# A nanobody against a START-like domain

The surface this nanobody covers belongs to a START-like domain-containing protein from Bacteroidaceae. It spans a helix near the target's C-terminus, a short helical stretch, and neighbouring strands and loops, mixing hydrophobic patches with charged side chains.

Target sequence: MESMKKKIRIEYPLNPASGSILWGAISTPSGLQRWFADNVSKINKTYTFKWGKTETRNAEILNQRTESFIRFHWIDDDPKTYFELKIHYNELTKDHLLEVTDFAIPGEEEDTRNLWNSQIEILRRICGV

Starting nanobody: QVQLVESGGGLVQAGGSLRLSCAASESSISRYTVGWFRQAPGPEREFVATIFRIGDITYYRNSVKGRFTISRDNAKNTVYLQMNNMKPEDTAVYYCAAGEGLRLIRKPSYDYWGQGTQVTVSS

Predicted structure:
Amino acid sequence: MESMKKKIRIEYPLNPASGSILWGAISTPSGLQRWFADNVSKINKTYTFKWGKTETRNAEILNQRTESFIRFHWIDDDPKTYFELKIHYNELTKDHLLEVTDFAIPGEEEDTRNLWNSQIEILRRICGV
Amino acid sequence: QVQLVESGGGLVQAGGSLRLSCAASESSISRYTVGWFRQAPGPEREFVATIFRIGDITYYRNSVKGRFTISRDNAKNTVYLQMNNMKPEDTAVYYCAAGEGLRLIRKPSYDYWGQGTQVTVSS
């Protein structure tokens, strides 16, 4: 489980009104609270995510660049793992691409991709992207 | 607050179909993310499918994706699990569960549970 997690990458074409709208949605507690978790709070570099009444999970920011990417590490996971939300912008087409990087338990790669697909559908619907 | 009762379980041949119902009372099913879990002898209770409160967006365990469909009928206060092309490995007690979060996957996030319905797939 922990020692053999598999890196996955998924690309999502998105059409936000601006890159700063997308950046706000993926990097801020108020933005993430709209699509990623039911409640999101931040103290320093630590984000606390809550789902339903009882599920809580903490992540720390490993690195970020404004309007570009944010990388999180689940504090309770293998130290080598992270998940990352990265914005790519095509100047010619004016299209945005959200690249998700995550680590999946071996044999659960498709389950992890399917969950991200559902989460990004929420993002598209709620945040207008 | 919500009470859930599953129905529609039974015996089915491999390759067959079965439709489970999760009828809610005491509260509107539209207020919840609703999921199906199953328990076979030996293994832990495993996630099968969920329909999120937000947008009725669905999420499926990979082994059932394309064969099972979860749906919500608010007028009947009921969530359904349509199971097609069933396999012996689908044999389990199926449980309906509900929670108040916008999107819930993991068992601890579901607060309300039905009593379960047995599904048996003969080979």
């Amino acid at each position: 489980m922990e020692s053999m997690k598999k890196k996955i990458r998924i690309e999502y074409p998105l059409n936000p009104a601006s890159g700063s709208i997308l950046w706000g949605a993926i990097s801020t507690p108020s933005g993430l609270q709209r699509w990623f978790a039911d409640n999101v709070s931040k103290i320093n570099k630590t984000y606390t995510f809550k789902w339903g009444k009882t599920e809580t999970r903490n992540a720390e920011i490993l690195n970020q660049r404004t309007e570009s990417f944010i990388r999180f590490h689940w504090i309770d996971d293998d130290p080598k793992t992270y998940f990352e939300l990265k914005i790519h912008y095509n100047e010619l087409t004016k299209d945005h691409l959200l690249e998700v990087t995550d680590f999946a338990i071996p044999g659960e790669e498709e389950d992890t991709r399917n969950l991200w697909n559902s989460q990004i559908e929420i993002l598209r619907r709620i945040c207008g992207v | 607050q919500v009470q859930l009762v599953e129905s529609g379980g039974g015996l089915v041949q491999a390759g067959g179909s079965l439709r489970l119902s999760c009828a809610a009372s005491e509260s509107s099913i539209s207020r919840y993310t609703v999921g199906w879990f199953r328990q076979a002898p030996g293994p832990e209770r495993e996630f099968v499918a969920t329909i999120f409160r937000i947008g009725d967006i669905t999420y499926y365990r990979n082994s059932v994706k394309g064969r099972f469909t979860i749906s919500r009928d608010n007028a009947k206060n009921t969530v359904y699990l349509q199971m097609n092309n069933m396999k012996p490995e689908d044999t389990a007690v199926y449980y309906c569960a509900a929670g108040e979060g916008l999107r819930l996957i993991r068992k601890p996030s579901y607060d309300y549970w039905g009593q379960g319905t047995q599904v048996t797939v003969s080979s």

Numbering runs sequentially along each chain, not by an antibody scheme. All structures and effects on binding here are computational predictions, not measurements.

At the start, the binder's CDR2 lies along the target helix from D111 to I126, while CDR3 reaches target D38 and W51 through E55. Each design makes substitutions in the parent sequence, meaning the best one so far, and is compared with it.

## The glycines of CDR3 and CDR2

Q: Do G101→H and P108→L improve complementarity with the target?

A: No, predicted binding worsens sharply, and no reliable pose emerges. In the parent, binder G101 grazes target D38 and G52, and the backbone of binder P108 hydrogen-bonds to target T54. Histidine may crowd the loop, but either substitution could be responsible.

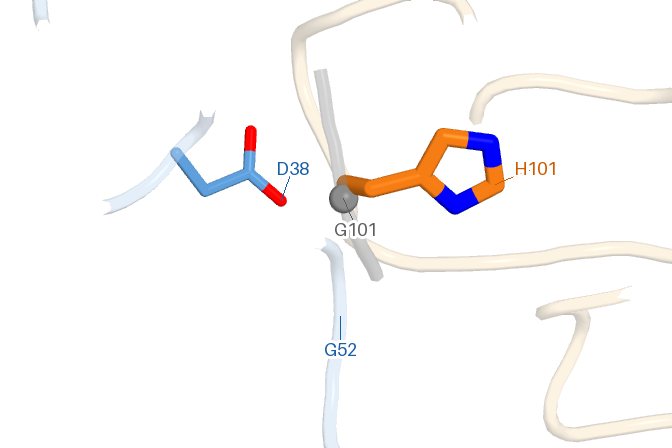
G101→H near target D38 and G52, with the old side chain gray, the new one orange and target residues blue. Throughout, dashed lines are the polar contacts of just the one model drawn; the description keeps to bonds found in a majority of the models.

Q: Can the G101→Y, D111→E variant out-bind the parent sequence?

A: No, it is predicted to fall far short. The complex cannot be modelled with confidence. Tyrosine puts a large ring where glycine has no side chain, and glutamate lengthens binder D111, which rests against target K53. Their effects cannot be separated.

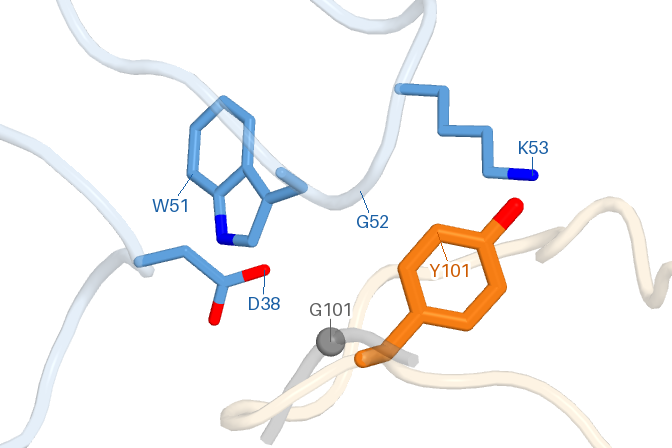
G101→Y with target D38, W51, G52 and K53.

Q: Is binding gained or reduced with G55→S?

A: Greatly reduced, by prediction. Binder G55 makes a backbone hydrogen bond to target R125, yet adding a small polar side chain leaves no dependable pose. The contacts do not explain so large an effect.

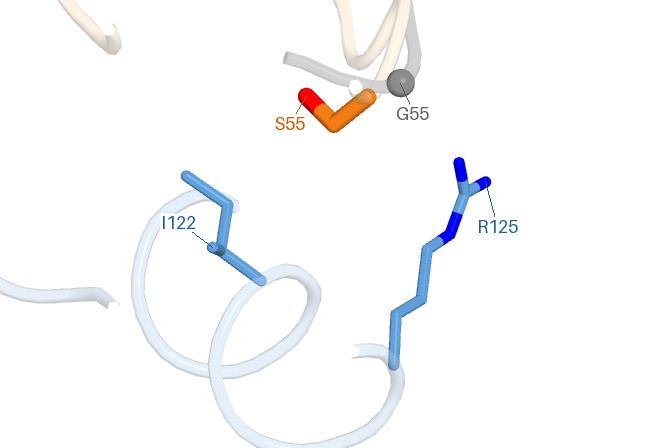
G55→S beside target I122 and R125.

## CDR3 beside the target's strands

Q: Is L102→I expected to be affinity-enhancing or affinity-reducing?

A: Expected to be enhancing. Isoleucine keeps the backbone hydrogen bond to target D38 and adds packing against target W35 and A37, although binder I54 loses touch with target I122. Branching nearer the backbone seems to fit this patch better. L102→I is carried forward.

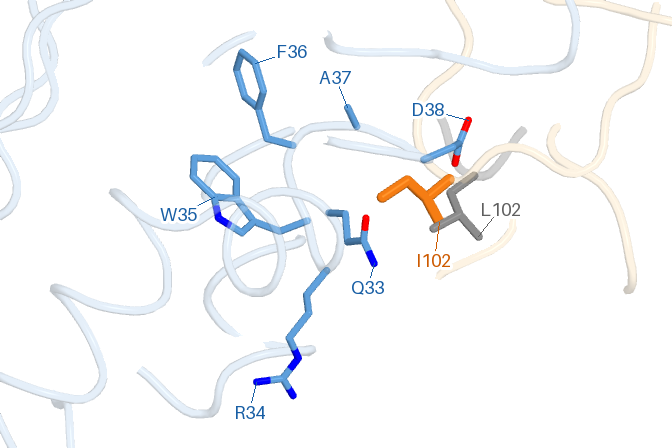
L102→I against target Q33 through D38.

Q: Do G55→K and L104→F make a better fit to the target?

A: No, computed binding is much worse, with no convincing pose. In this parent, binder G55 only brushes target R125, and binder L104 packs against target W51. Lysine could repel the arginine, or phenylalanine could be too bulky beside the tryptophan.

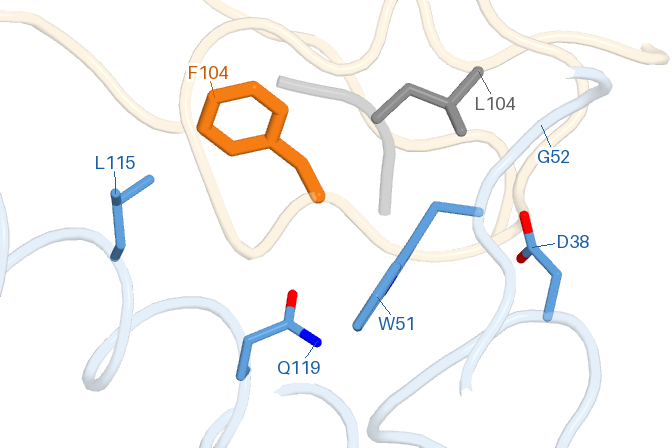
L104→F with target D38, W51, G52, L115 and Q119.

Q: Can the G101→K, R106→K variant out-bind the parent sequence?

A: No, the prediction puts it far behind, without a settled pose. Binder R106 forms a salt bridge with target E55; lysine keeps the charge but offers fewer hydrogen-bonding options. The other lysine replaces a glycine close to target D38 and may equally be the cause.

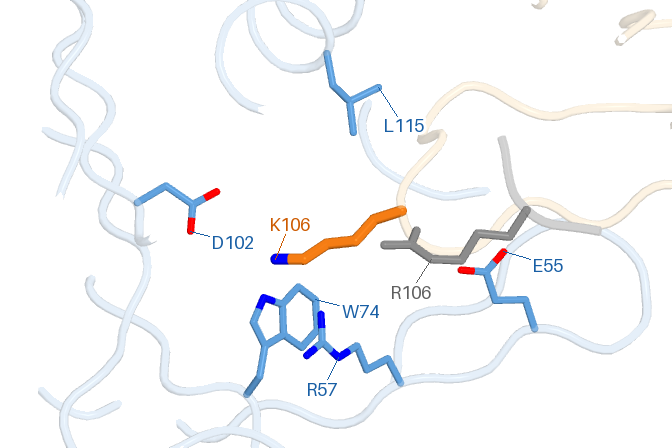
R106→K, laid onto the parent's pose, with target E55, R57 and L115.

## CDR2 along the helix

Q: Is binding gained or reduced with I57→V?

A: Neither; predicted binding is about the same. Valine still packs against target S118, E121 and I122 but no longer reaches R125, while binder R103 gains a salt bridge to target E55. Isoleucine's extra carbon appears dispensable. The parent sequence stays as it is.

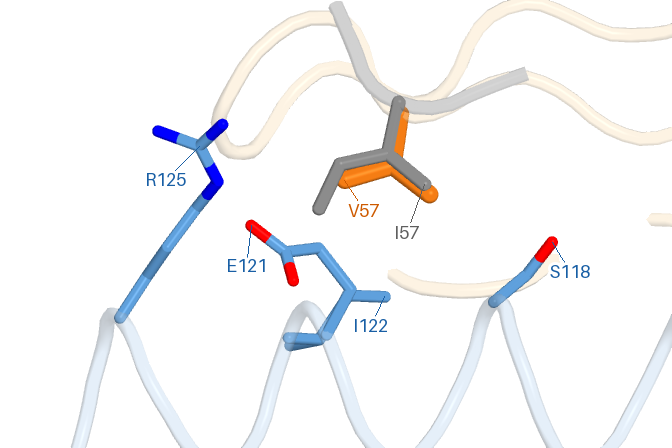
I57→V against target S118, E121, I122 and R125.

Q: Are G55→L and I57→V together expected to enhance or reduce affinity?

A: Expected to enhance it. Where glycine hardly meets the target, leucine packs against R125 and I126 and makes a backbone hydrogen bond to R125. Binder I54 regains target I122, and binder N62 hydrogen-bonds to target N114. In CDR3, I102 trades packing on target W35 for D38, and R103 stops packing against target Q119.

Since I57→V alone ties, leucine probably supplies the gain, at least alongside valine, by covering nonpolar surface that serine could not. Both substitutions join the parent sequence.

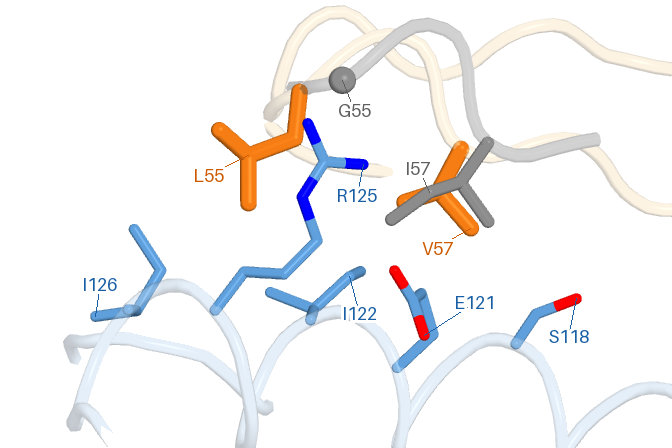
G55→L and I57→V along target S118, E121, I122, R125 and I126.

## CDR2 and CDR3 across the site

Q: Do R53→N and I102→L improve complementarity at the interface?

A: No, modelled binding drops steeply, and the pose becomes uncertain. Binder R53 lies at the edge of contact with target D38, so asparagine removes a positive charge near an acid. Leucine also undoes the isoleucine that packs against target A37 and D38. Both may contribute.

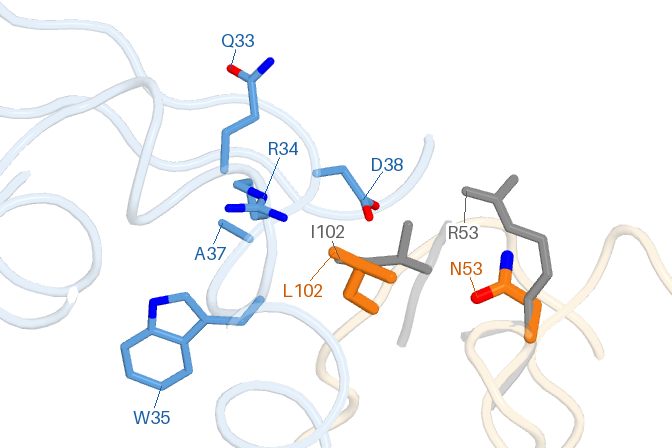
R53→N and I102→L near target W35, A37 and D38.

Q: Can the G101→E, L104→S variant out-bind the parent sequence?

A: No, it is predicted to trail badly, and no trustworthy pose is found. Glutamate would bring a like charge toward target D38, while serine gives up most of the nonpolar surface that leucine lays against target W51. Either is a plausible cause.

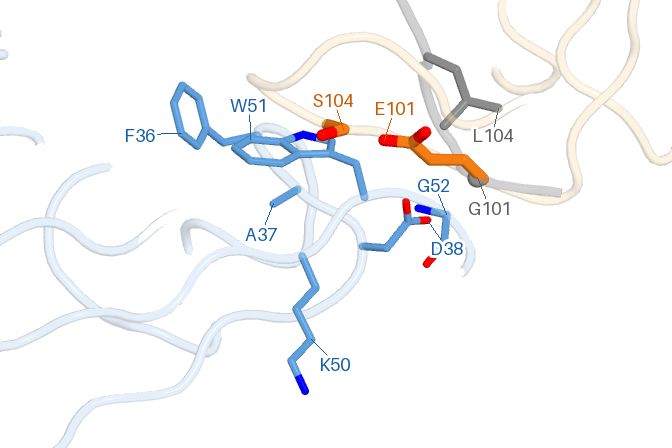
G101→E and L104→S, laid onto the parent's pose, near target D38, W51 and G52.

Q: Is binding gained or reduced with L55→W and Y59→F?

A: Reduced by a wide margin, according to the prediction. Tryptophan still touches target R125 but loses the backbone hydrogen bond and the packing against I126. Phenylalanine stays against target N114 and L115 but lacks the hydroxyl that bonds to the backbone of target D111. Binder N62 also loses its bond to target N114. New contacts from binder R103 to target F36 and Q119 apparently cannot compensate.

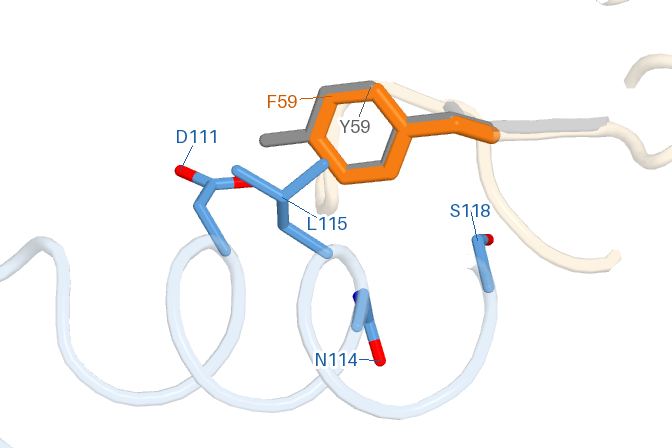
Y59→F with target D111, N114, L115 and S118.

Q: Are Y59→G and L104→I expected to be affinity-enhancing or affinity-reducing?

A: Expected to be strongly reducing. Glycine loses all the tyrosine's contacts and merely skims target S118, and isoleucine fails to hold target W51. The pose shifts: binder N62 and K65 lose their hydrogen bonds to the helix, and binder R106 approaches the like-charged target R57. Weakening two anchors at once probably lets the nanobody slide.

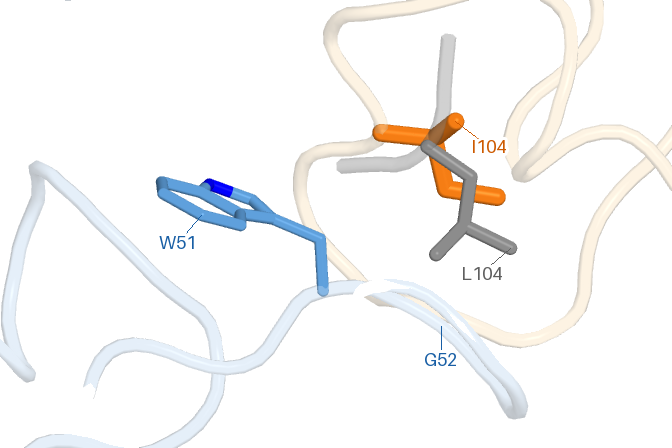
L104→I beside target W51 and G52.

## CDR1 and the length of CDR3

Q: Do S28→P and I102→P improve the match to the target?

A: No, predicted binding is far worse, with no clear pose. Binder S28, in CDR1, has no lasting target contact, whereas binder I102 packs against target A37 and D38 and bonds to D38 through its backbone. That makes position 102 the likelier cause, though this pair cannot establish it.

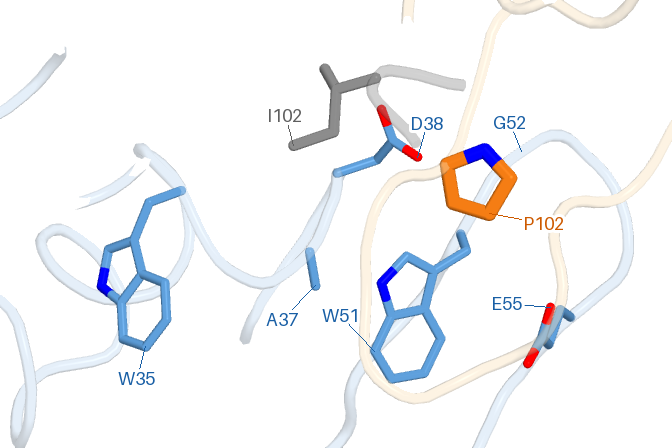
I102→P, laid onto the parent's pose, near target W35, A37 and D38.

Q: Can the S28→P, P108→E variant out-bind the parent sequence?

A: Yes, it is predicted to. Binder position 28 still makes no steady contact, and E108 keeps the backbone hydrogen bond to target T54 that proline makes. These contacts do not explain the gain, and neither substitution can take sole credit. Both are carried forward.

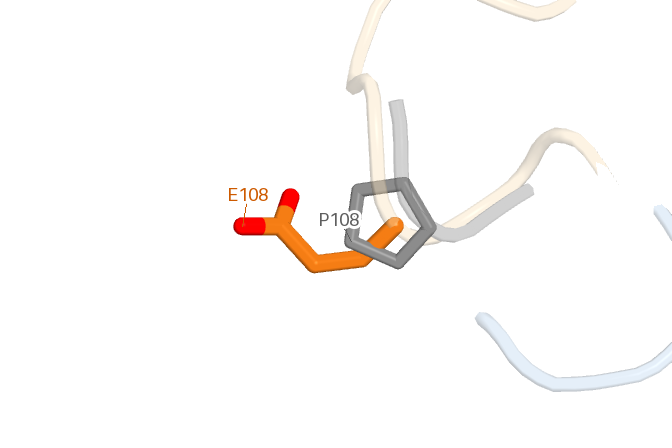
P108→E, with no target residue close enough to be drawn.

Q: Is binding gained or reduced with I102→P alone?

A: Heavily reduced, as computed. Proline touches target D38 but loses A37 and the backbone hydrogen bond, plausibly because it has no amide hydrogen to donate. Binder R103 trades target Q119 for W35 and D38, binder R53 loses the salt bridge it now makes to D38 in the parent, and binder L104 leaves target W51. One substitution seems to unsettle the whole loop.

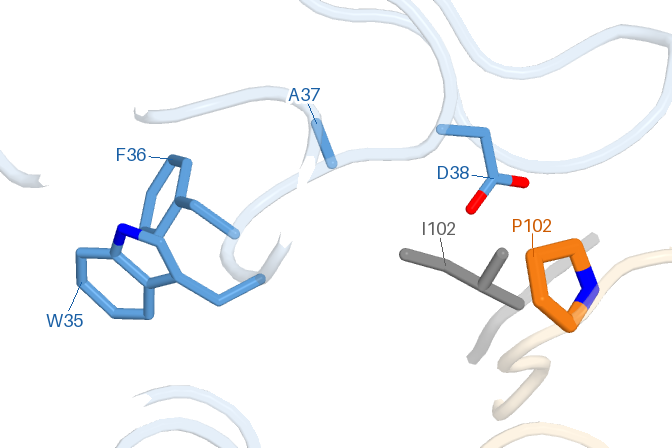
I102→P with target W35, F36, A37 and D38.

Q: Are L104→W and S109→R expected to raise or lower affinity?

A: Expected to lower it greatly, and no credible pose results. Binder L104 sits against target W51, and binder S109 hydrogen-bonds to target E55. An aromatic partner and an opposite charge sound suitable, but both are much larger, and either may not fit.

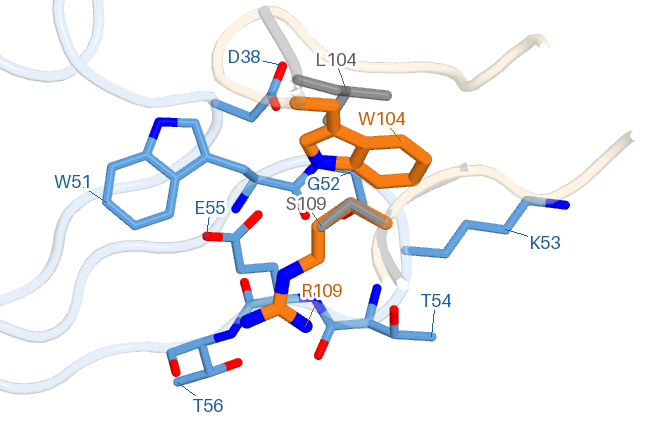
L104→W and S109→R, laid onto the parent's pose, near target W51 through T56.

Q: Does R103→F improve complementarity at the interface?

A: No, predicted binding worsens. Arginine packs against target W51 and hydrogen-bonds to Q119. Phenylalanine instead touches target R34 through D38 and I122, with a backbone bond to D38, and binder R106 gains a salt bridge to target E55. However, binder R53 loses its salt bridge to D38, and binder I102 loses its packing. The broader contact appears to come at these residues' expense.

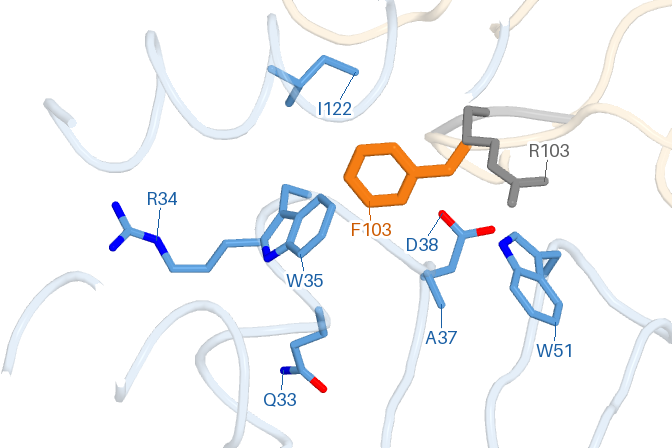
R103→F with target R34, W35, A37, D38, W51 and I122.

## The whole interface

The best design carries S28→P, G55→L, I57→V, L102→I and P108→E. Its interface is modelled with confidence, and it is predicted to bind far better than the starting nanobody.

Final nanobody: QVQLVESGGGLVQAGGSLRLSCAASESPISRYTVGWFRQAPGPEREFVATIFRILDVTYYRNSVKGRFTISRDNAKNTVYLQMNNMKPEDTAVYYCAAGEGIRLIRKESYDYWGQGTQVTVSS

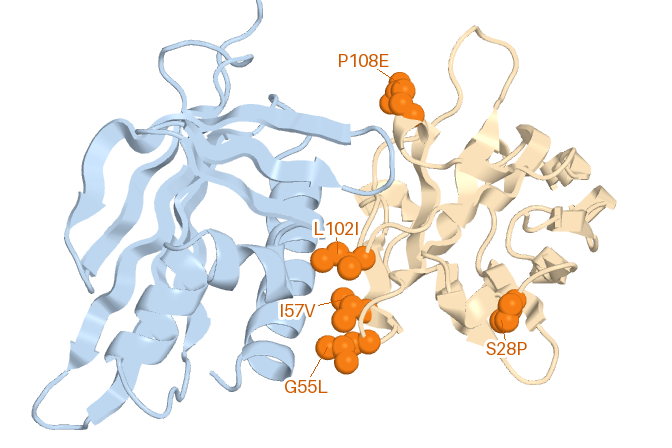
The final complex, with the target pale blue, the binder pale orange and side chains that differ from the start as orange spheres.

Along the target helix, the predictions favor hydrophobic cover for I122 and I126 from binder F52, I54, L55 and V57. Leucine suits position 55, serine does not, and either valine or isoleucine serves at 57. Further along, they favor keeping binder Y59, with both its ring and its hydroxyl, and the hydrogen bonds from T58, N62 and K65.

Around target D38, they favor isoleucine at binder position 102, its backbone free to hydrogen-bond, and the positive charge of binder R53. Target W51 is best met by binder R103 and L104, with R103 also bonding to target Q119. Binder R106 and S109 hold target E55. Binder P28 and E108 are favored as a pair, for reasons the contacts leave open.

The clearest things to avoid are serine at 55, proline at 102 and phenylalanine at 103, each predicted to weaken binding on its own. Every design replacing binder Y59, G101 or L104 also fares much worse, but always with a second substitution, so keeping those three is a more tentative preference.